Mutating a minibinder against an Amycolatopsis DUF3558 protein

The target was a DUF3558 domain-containing protein from Amycolatopsis, possibly just one domain of it. Its site spanned several strands and the loops and short helical segments around them. All structures and outcomes here came from computational prediction, not measurement, and real binding may differ.

Target sequence: MRGRACTALLAGLLLLASCARVEPGAAVFPPGAQPVTKGPFEDPCVLLSEEQLAELGLAAGEFTEANPKQRVPQGCDFRSADPDLNDNTLTLVISDEMSIAEYRGIDTPPDEEFELAGRTWGRYVGVFGEEACHLMLPLGESSFVALLSLNLTDKAKACDLPKVAAPMVGENLP

Starting binder, 66 residues: MIKLSKEIRKELKELLKFFKEDKKNEIAIEILEKILNEDEEVSPEFNFFAIRLYKKLKRIAEESKK

Folding the sequences together gives this model.
Amino acid sequence: MRGRACTALLAGLLLLASCARVEPGAAVFPPGAQPVTKGPFEDPCVLLSEEQLAELGLAAGEFTEANPKQRVPQGCDFRSADPDLNDNTLTLVISDEMSIAEYRGIDTPPDEEFELAGRTWGRYVGVFGEEACHLMLPLGESSFVALLSLNLTDKAKACDLPKVAAPMVGENLP
Amino acid sequence: MIKLSKEIRKELKELLKFFKEDKKNEIAIEILEKILNEDEEVSPEFNFFAIRLYKKLKRIAEESKK
């Protein structure tokens, strides 16, 4: 409680300011709130708040830098908050430098579409097969966000976690 | 596009061998075989996925040895 309480209070205030930033699309920071200086294209881990991570059963995210040699965008890896459920993982990818087609290396429509909280996410099954779920959302002509997960127990459930996370990520997009 | 490195492919093959010894990892086997069957230049998405799959399965394999 001591170390957690002090850290949680400070982190909680910053996270609350981040949550407030998500509400209105364009406009006005609440009085007394500090704006987050890093946007999701600099730190995609901000796309899921601490409260949202708890609802998903995920621990705090681990930032992964872009790899320009492989043209791989930056991302955030979320592990399970419960070490006994180590298959419960989610990876978030975001880019403002490439389209979904460039990321995939092919320009085909998604295999499925999901309307989630006012946004249309596409699932792309490619060479990974149905064992993986890649949900992708275009953000602009050369910009996208994607969610990746696997279910090593039941491939029919591969999209369960990404589909719950997608509307949460959508709330936090600029 | 970039091919997977020989080192990553070698490590994925070792993971495939490990998971084949454990019947309850059929899905891991299927995914690993699909990745290893790809021998052409691959997309950024494919490279990202292969690296993340490797990290996830390596962690799971190491935790199962405890």
């Amino acid at each position: 409680m001591r170390g957690r309480a002090c850290t949680a209070l400070l982190a909680g205030l910053l996270l609350l300011a981040s949550c407030a930033r998500v509400e209105p699309g364009a406009a006005v920071f609440p009085p007394g709130a500090q704006p987050v200086t890093k946007g999701p294209f600099e730190d995609p881990c901000v796309l899921l708040s601490e409260e949202q991570l708890a609802e998903l059963g995920l621990a705090a995210g681990e930032f992964t830098e872009a790899n320009p040699k492989q043209r791989v965008p930056q991302g955030c890896d979320f592990r399970s908050a419960d070490p006994d459920l180590n298959d419960n993982t989610l990876t978030l990818v975001i880019s403002d430098e490439m389209s979904i087609a460039e990321y995939r290396g092919i320009d085909t429509p998604p295999d499925e579409e999901f309307e989630l909280a006012g946004r249309t996410w596409g699932r792309y099954v490619g060479v990974f097969g149905e064992e993986a779920c890649h949900l992708m959302l275009p953000l602009g002509e050369s910009s996208f966000v994607a969610l990746l997960s696997l279910n090593l127990t039941d491939k029919a459930k591969a999209c369960d976690l990404p589909k719950v996370a997608a509307p949460m990520v959508g709330e936090n997009l600029p | 596009m970039i091919k997977l490195s020989k080192e990553i492919r070698k490590e994925l093959k070792e993971l495939l061998k490990f998971f084949k010894e454990d019947k309850k990892n059929e899905i891991a086997i299927e995914i690993l075989e699909k990745i290893l069957n790809e021998d052409e230049e691959v997309s950024p998405e494919f490279n990202f996925f292969a690296i993340r799959l490797y990290k996830k399965l390596k962690r799971i394999a190491e935790e199962s040895k405890k």

The binder faced the site mainly with helix 2 and helix 3. In each round, a script mutated the running best, and the variant was compared with it.

1. With K34→N and R59→T, the complex was predicted to form less readily. In helix 2, K34 had lain against target F128 and formed a salt bridge with E131, whereas the shorter, neutral asparagine only grazed that loop. In helix 3, T59 lost the arginine's contacts with target R79 and N86. Either loss could have been responsible.

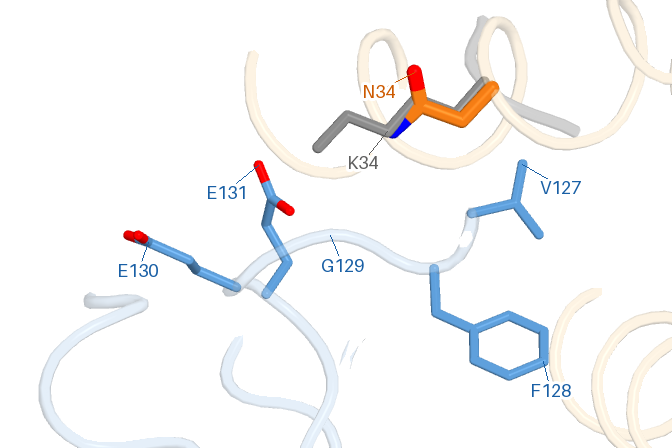
K34→N near target F128 and E131, with the old side chain gray, the new one orange and target residues blue. Dashes in these pictures mark polar contacts in a single prediction; the text counts only contacts that most of the models share.

2. On making I2→V, predicted binding stayed put. Both side chains rested on target Q70 from the binder's N-terminal loop, so isoleucine's extra carbon seemed dispensable. The starting design remained the running best.

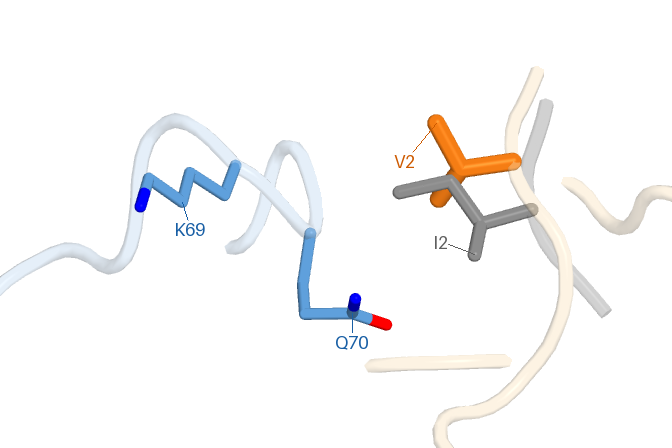
I2→V beside target K69 and Q70.

3. R52→H strengthened modelled binding. In helix 3, arginine had packed against target T64, D77 and T91, with a hydrogen bond to T64 and a salt bridge to D77. Histidine kept the packing and hydrogen-bonded to D77, while binder P44, F48 and I51 gained contacts with target M98, G75 and V72, respectively. A compact polar ring may have let the helix sit better on the strands. The mutation was carried forward.

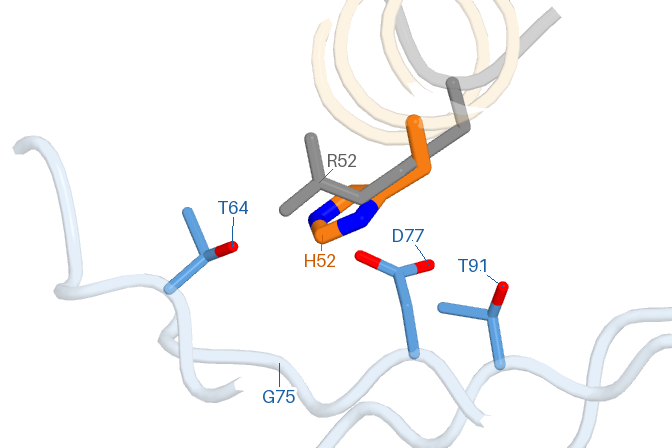
R52→H among target T64, G75, D77 and T91.

4. For the variant with F46→P and H52→Y, predicted affinity declined sharply. No reliable binding arrangement emerged, so new contacts could not be read. Proline removed the ring that had covered target V127 and F128 and may have strained the start of helix 3, while tyrosine may have been too long for the histidine's place.

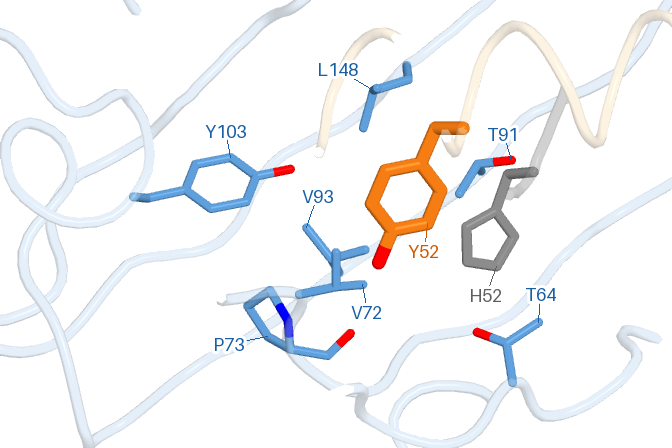
H52→Y with target T64, V72, T91 and Y103.

5. The computed effect of I2→V, N47→Q and K56→H on binding was positive. V2 still touched target Q70. In helix 3, N47 had hardly reached the target, but the longer glutamine hydrogen-bonded to Q70 and packed against V72. H56 kept the lysine's contact with target T89, gave up L150 and hydrogen-bonded to the N86 backbone. Since I2→V alone had been neutral, the helix mutations were the likelier contributors. All three were kept.

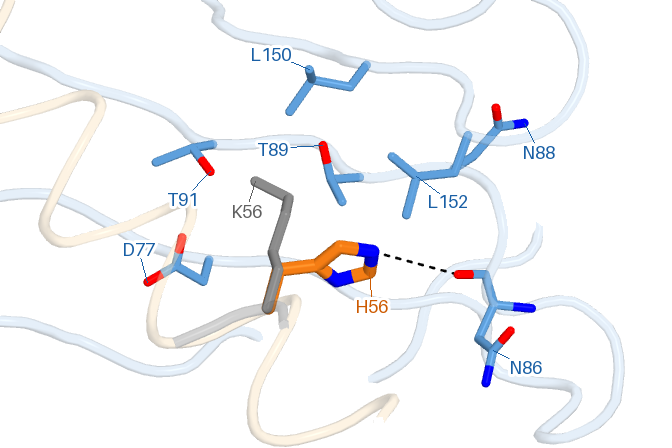
K56→H near target N86, T89 and L150.

6. The binder with F48→W and E63→Y was predicted to underperform the running best. In helix 3, F48 had occupied a largely hydrophobic patch including target V72, V93 and Y103. Tryptophan added a hydrogen bond to the P73 backbone, but binder H52 lost its packing against target T64 and D77, suggesting crowding. Y63 traded a salt bridge with target R79 and a hydrogen bond to N86 for contacts with P83 and D84.

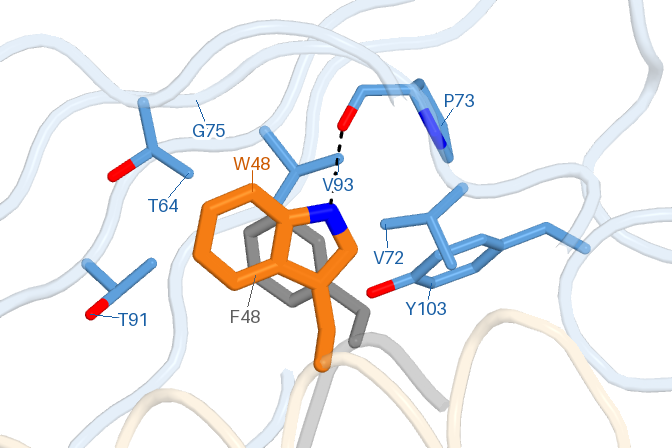
F48→W among target T64, V72, P73, V93 and Y103.

7. With V2→M, E30→Y and F46→Y, the modelled complex formed less readily. M2 lost steady contact with target Q70, while Y46 covered V127 and F128 as phenylalanine had. In helix 2, Y30 removed a negative charge near target E131 and hydrogen-bonded to the F128 backbone, but binder K34 lost its own bond to that backbone. The new contacts may simply have displaced useful ones.

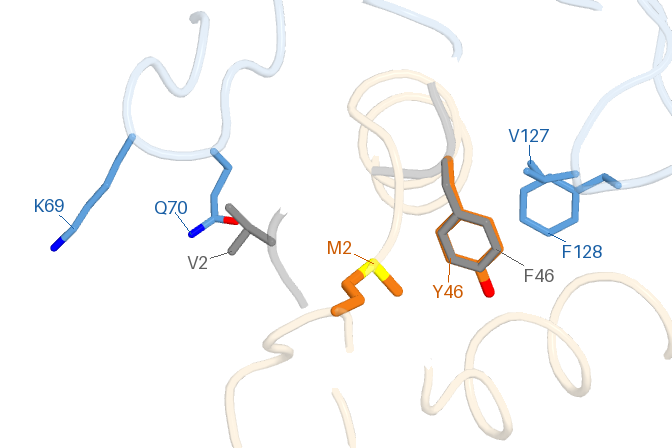
F46→Y and V2→M with target K69, Q70, V127 and F128.

8. After A28→G and E45→A, expected binding stayed level. Position 28 in helix 2 only brushed target L152 either way. Near the start of helix 3, alanine lost the glutamate's contacts with target R104 and H134, but touched V127 and kept the backbone-to-backbone hydrogen bond with Y103. The acid therefore looked nonessential. Neither mutation was kept.

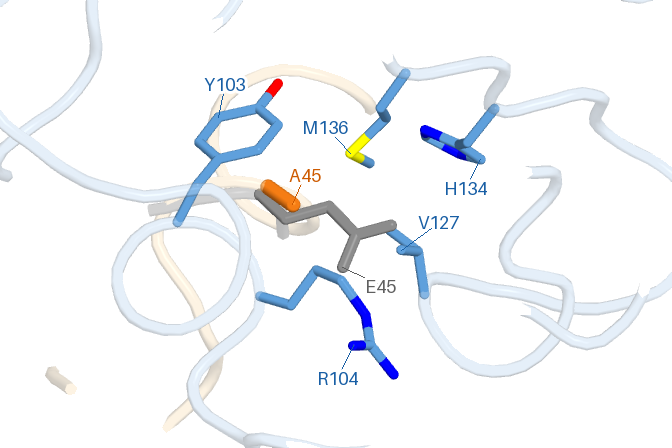
E45→A near target Y103, R104, V127 and H134.

9. K3→N together with F48→Y weakened predicted binding. The backbone hydrogen bond from binder position 3 to target Q70 disappeared. Y48 bonded to the target G75 backbone but lost Y103 and L148. As in the tryptophan variant, binder H52 shifted from target T64 and D77 toward T89, again hinting that a larger ring disturbed the helix.

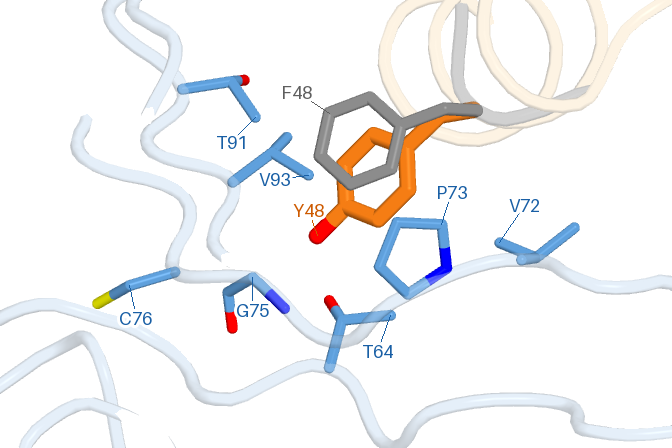
F48→Y among target V72, P73, G75, T91 and V93.

10. For the E30→S variant, computed affinity held steady. Serine replaced a like-charge approach to target E131 with a hydrogen bond. That looked favorable chemically, and the contacts did not explain the lack of gain. E30 stayed.

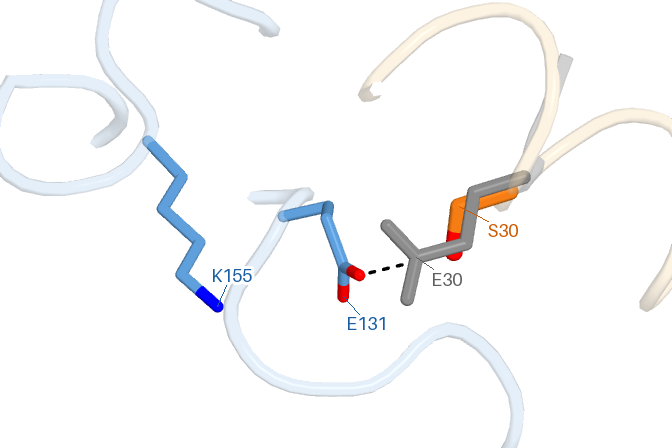
E30→S beside target E131 and K155.

11. The predicted effect of E45→D was neutral. The shorter acid kept hydrogen bonds to target Y103 and H134 but no longer packed against R104 or H134. This position apparently tolerated shortening, and the running best was unchanged.

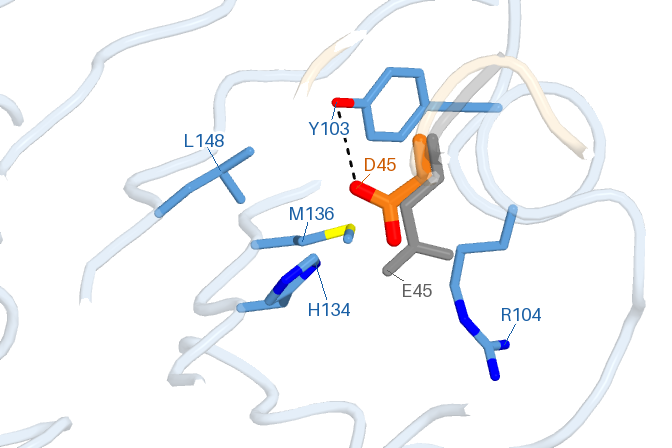
E45→D near target Y103, R104 and H134.

12. In the model, the binder with P44→A and F48→W fell short of the running best. At the start of helix 3, proline had nestled against target R71, M98 and Y103; alanine kept only Y103 of these, while adding V72 and a backbone hydrogen bond. W48 again bonded to the target P73 backbone, and binder H52 again lost its packing on target T64 and D77.

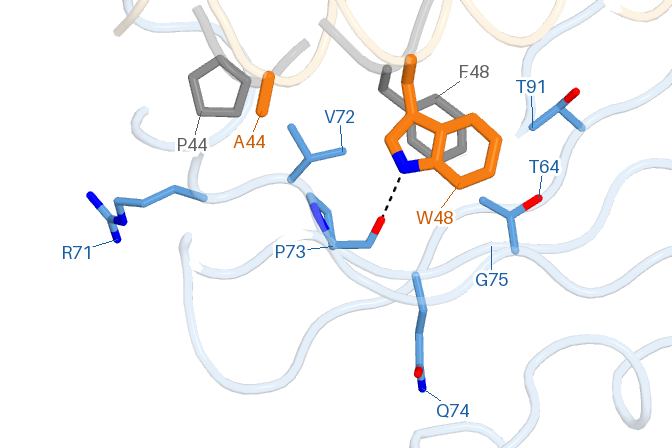
F48→W and P44→A with target T64, R71, V72 and P73.

13. Given E45→L and F46→V, the complex was expected to form less readily. Leucine kept the glutamate's packing partners and added target F128, but could not hydrogen-bond to H134. Valine touched target F128 without reaching V127. Thinner cover of that hydrophobic pair was a plausible cause, though neither mutation was tested alone.

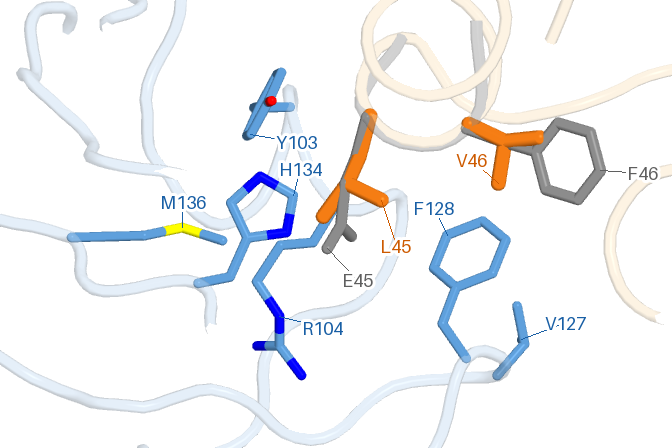
E45→L and F46→V with target Y103, V127, F128 and H134.

14. On making H52→Y alone, predicted binding went down. Tyrosine left target T64, G75 and D77, hydrogen-bonding instead to T89 and lying against T91, L148 and L150. The added hydrophobic contact apparently did not make up for leaving D77, which both arginine and histidine had engaged.

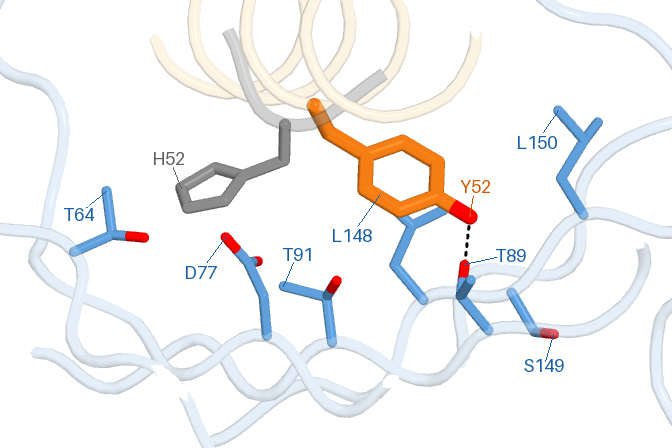
H52→Y among target D77, T89, T91, L148 and L150.

15. E30→D, K34→G and P44→D greatly weakened modelled binding. D30 still placed a negative charge near target E131. G34 lost the lysine's hold on target F128 and E131, and glycine may also have loosened helix 2. D44 formed a salt bridge with target R71 but lost M98. The new charge pair did not rescue the combination.

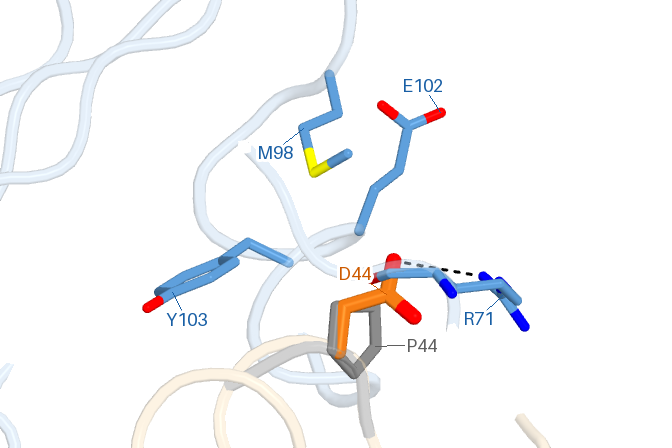
P44→D near target R71, M98, E102 and Y103.

16. For the variant with E45→M and F48→T, predicted affinity improved. Methionine lost the hydrogen bond to target H134, but kept the backbone bond to Y103, packed against Y103, R104 and H134, and reached M136. The small threonine touched only target V72 and Y103. Elsewhere, binder N25 bonded to the target L152 backbone and binder E30 paired with target K155. Less bulk at 48 and flexible hydrophobic packing at 45 may have reseated the binder, though their shares could not be separated. Both were carried forward.

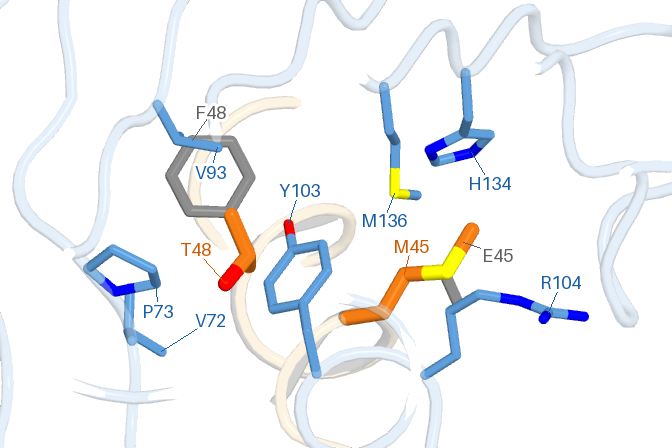
F48→T and E45→M with target V72, Y103, R104, H134 and M136.

17. The computed effect of N25→G and I35→E was strongly negative. In the loop before helix 2, glycine lost the hydrogen bond to the target L152 backbone. Within that helix, charged E35 abandoned the isoleucine's packing against target F128. Binder I27 also came away from target L152, T153 and D154, suggesting that helix 2 had lost support at both ends.

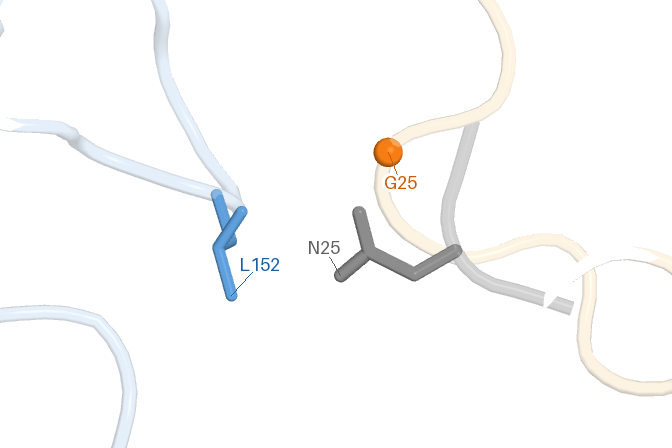
N25→G beside target L152.

18. The binder with I31→L, F46→V and E63→K was predicted to trail the running best. L31 kept the contacts of helix 2 with target E131 and L150, but V46 again missed V127. K63 bonded to the target P83 backbone, losing the glutamate's links to R79 and N86; a positive charge probably suited the neighborhood of R79 poorly.

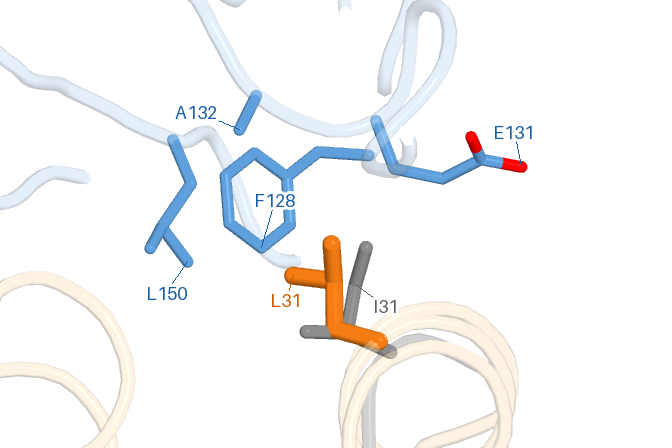
I31→L among target F128, E131, A132 and L150.

The best design overall came from round 16 and carried I2→V, E45→M, N47→Q, F48→T, R52→H and K56→H. It was predicted to bind far better than the starting design, with a confidently modelled interface.

Final sequence: MVKLSKEIRKELKELLKFFKEDKKNEIAIEILEKILNEDEEVSPMFQTFAIHLYKHLKRIAEESKK

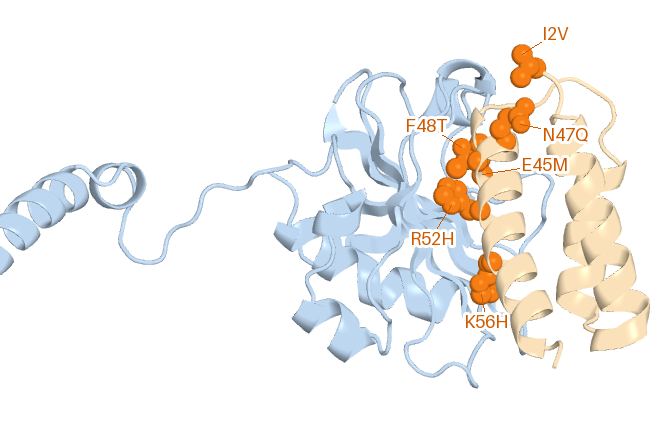
The final complex, with the target pale blue, the binder pale orange and side chains that differ from the start as orange spheres.

Against this target, the predictions favored a compact polar ring at binder position 52 that hydrogen-bonded to target D77, the only gain traced to a single mutation. Evidence from combined mutations supported proline at 44 and methionine at 45 against target Y103, glutamine at 47 reaching Q70, a small threonine at 48 and histidine at 56 over T89. Binder F46 and the never-mutated F49 covered the hydrophobic surface around target F128. Along the other contact face, the predictions favored keeping binder N25 and I27 against the target L152 loop, a hydrophobic residue at 35 on F128, and lysine at 34 opposite E131. They also favored an acid at binder position 63 facing target R79.

The predictions argued against tyrosine at 52 and, less directly, against enlarging the ring at 48, replacing F46 or shortening K34. They generally favored preserving these anchors over adding new polar contacts, which often appeared in variants expected to bind more weakly.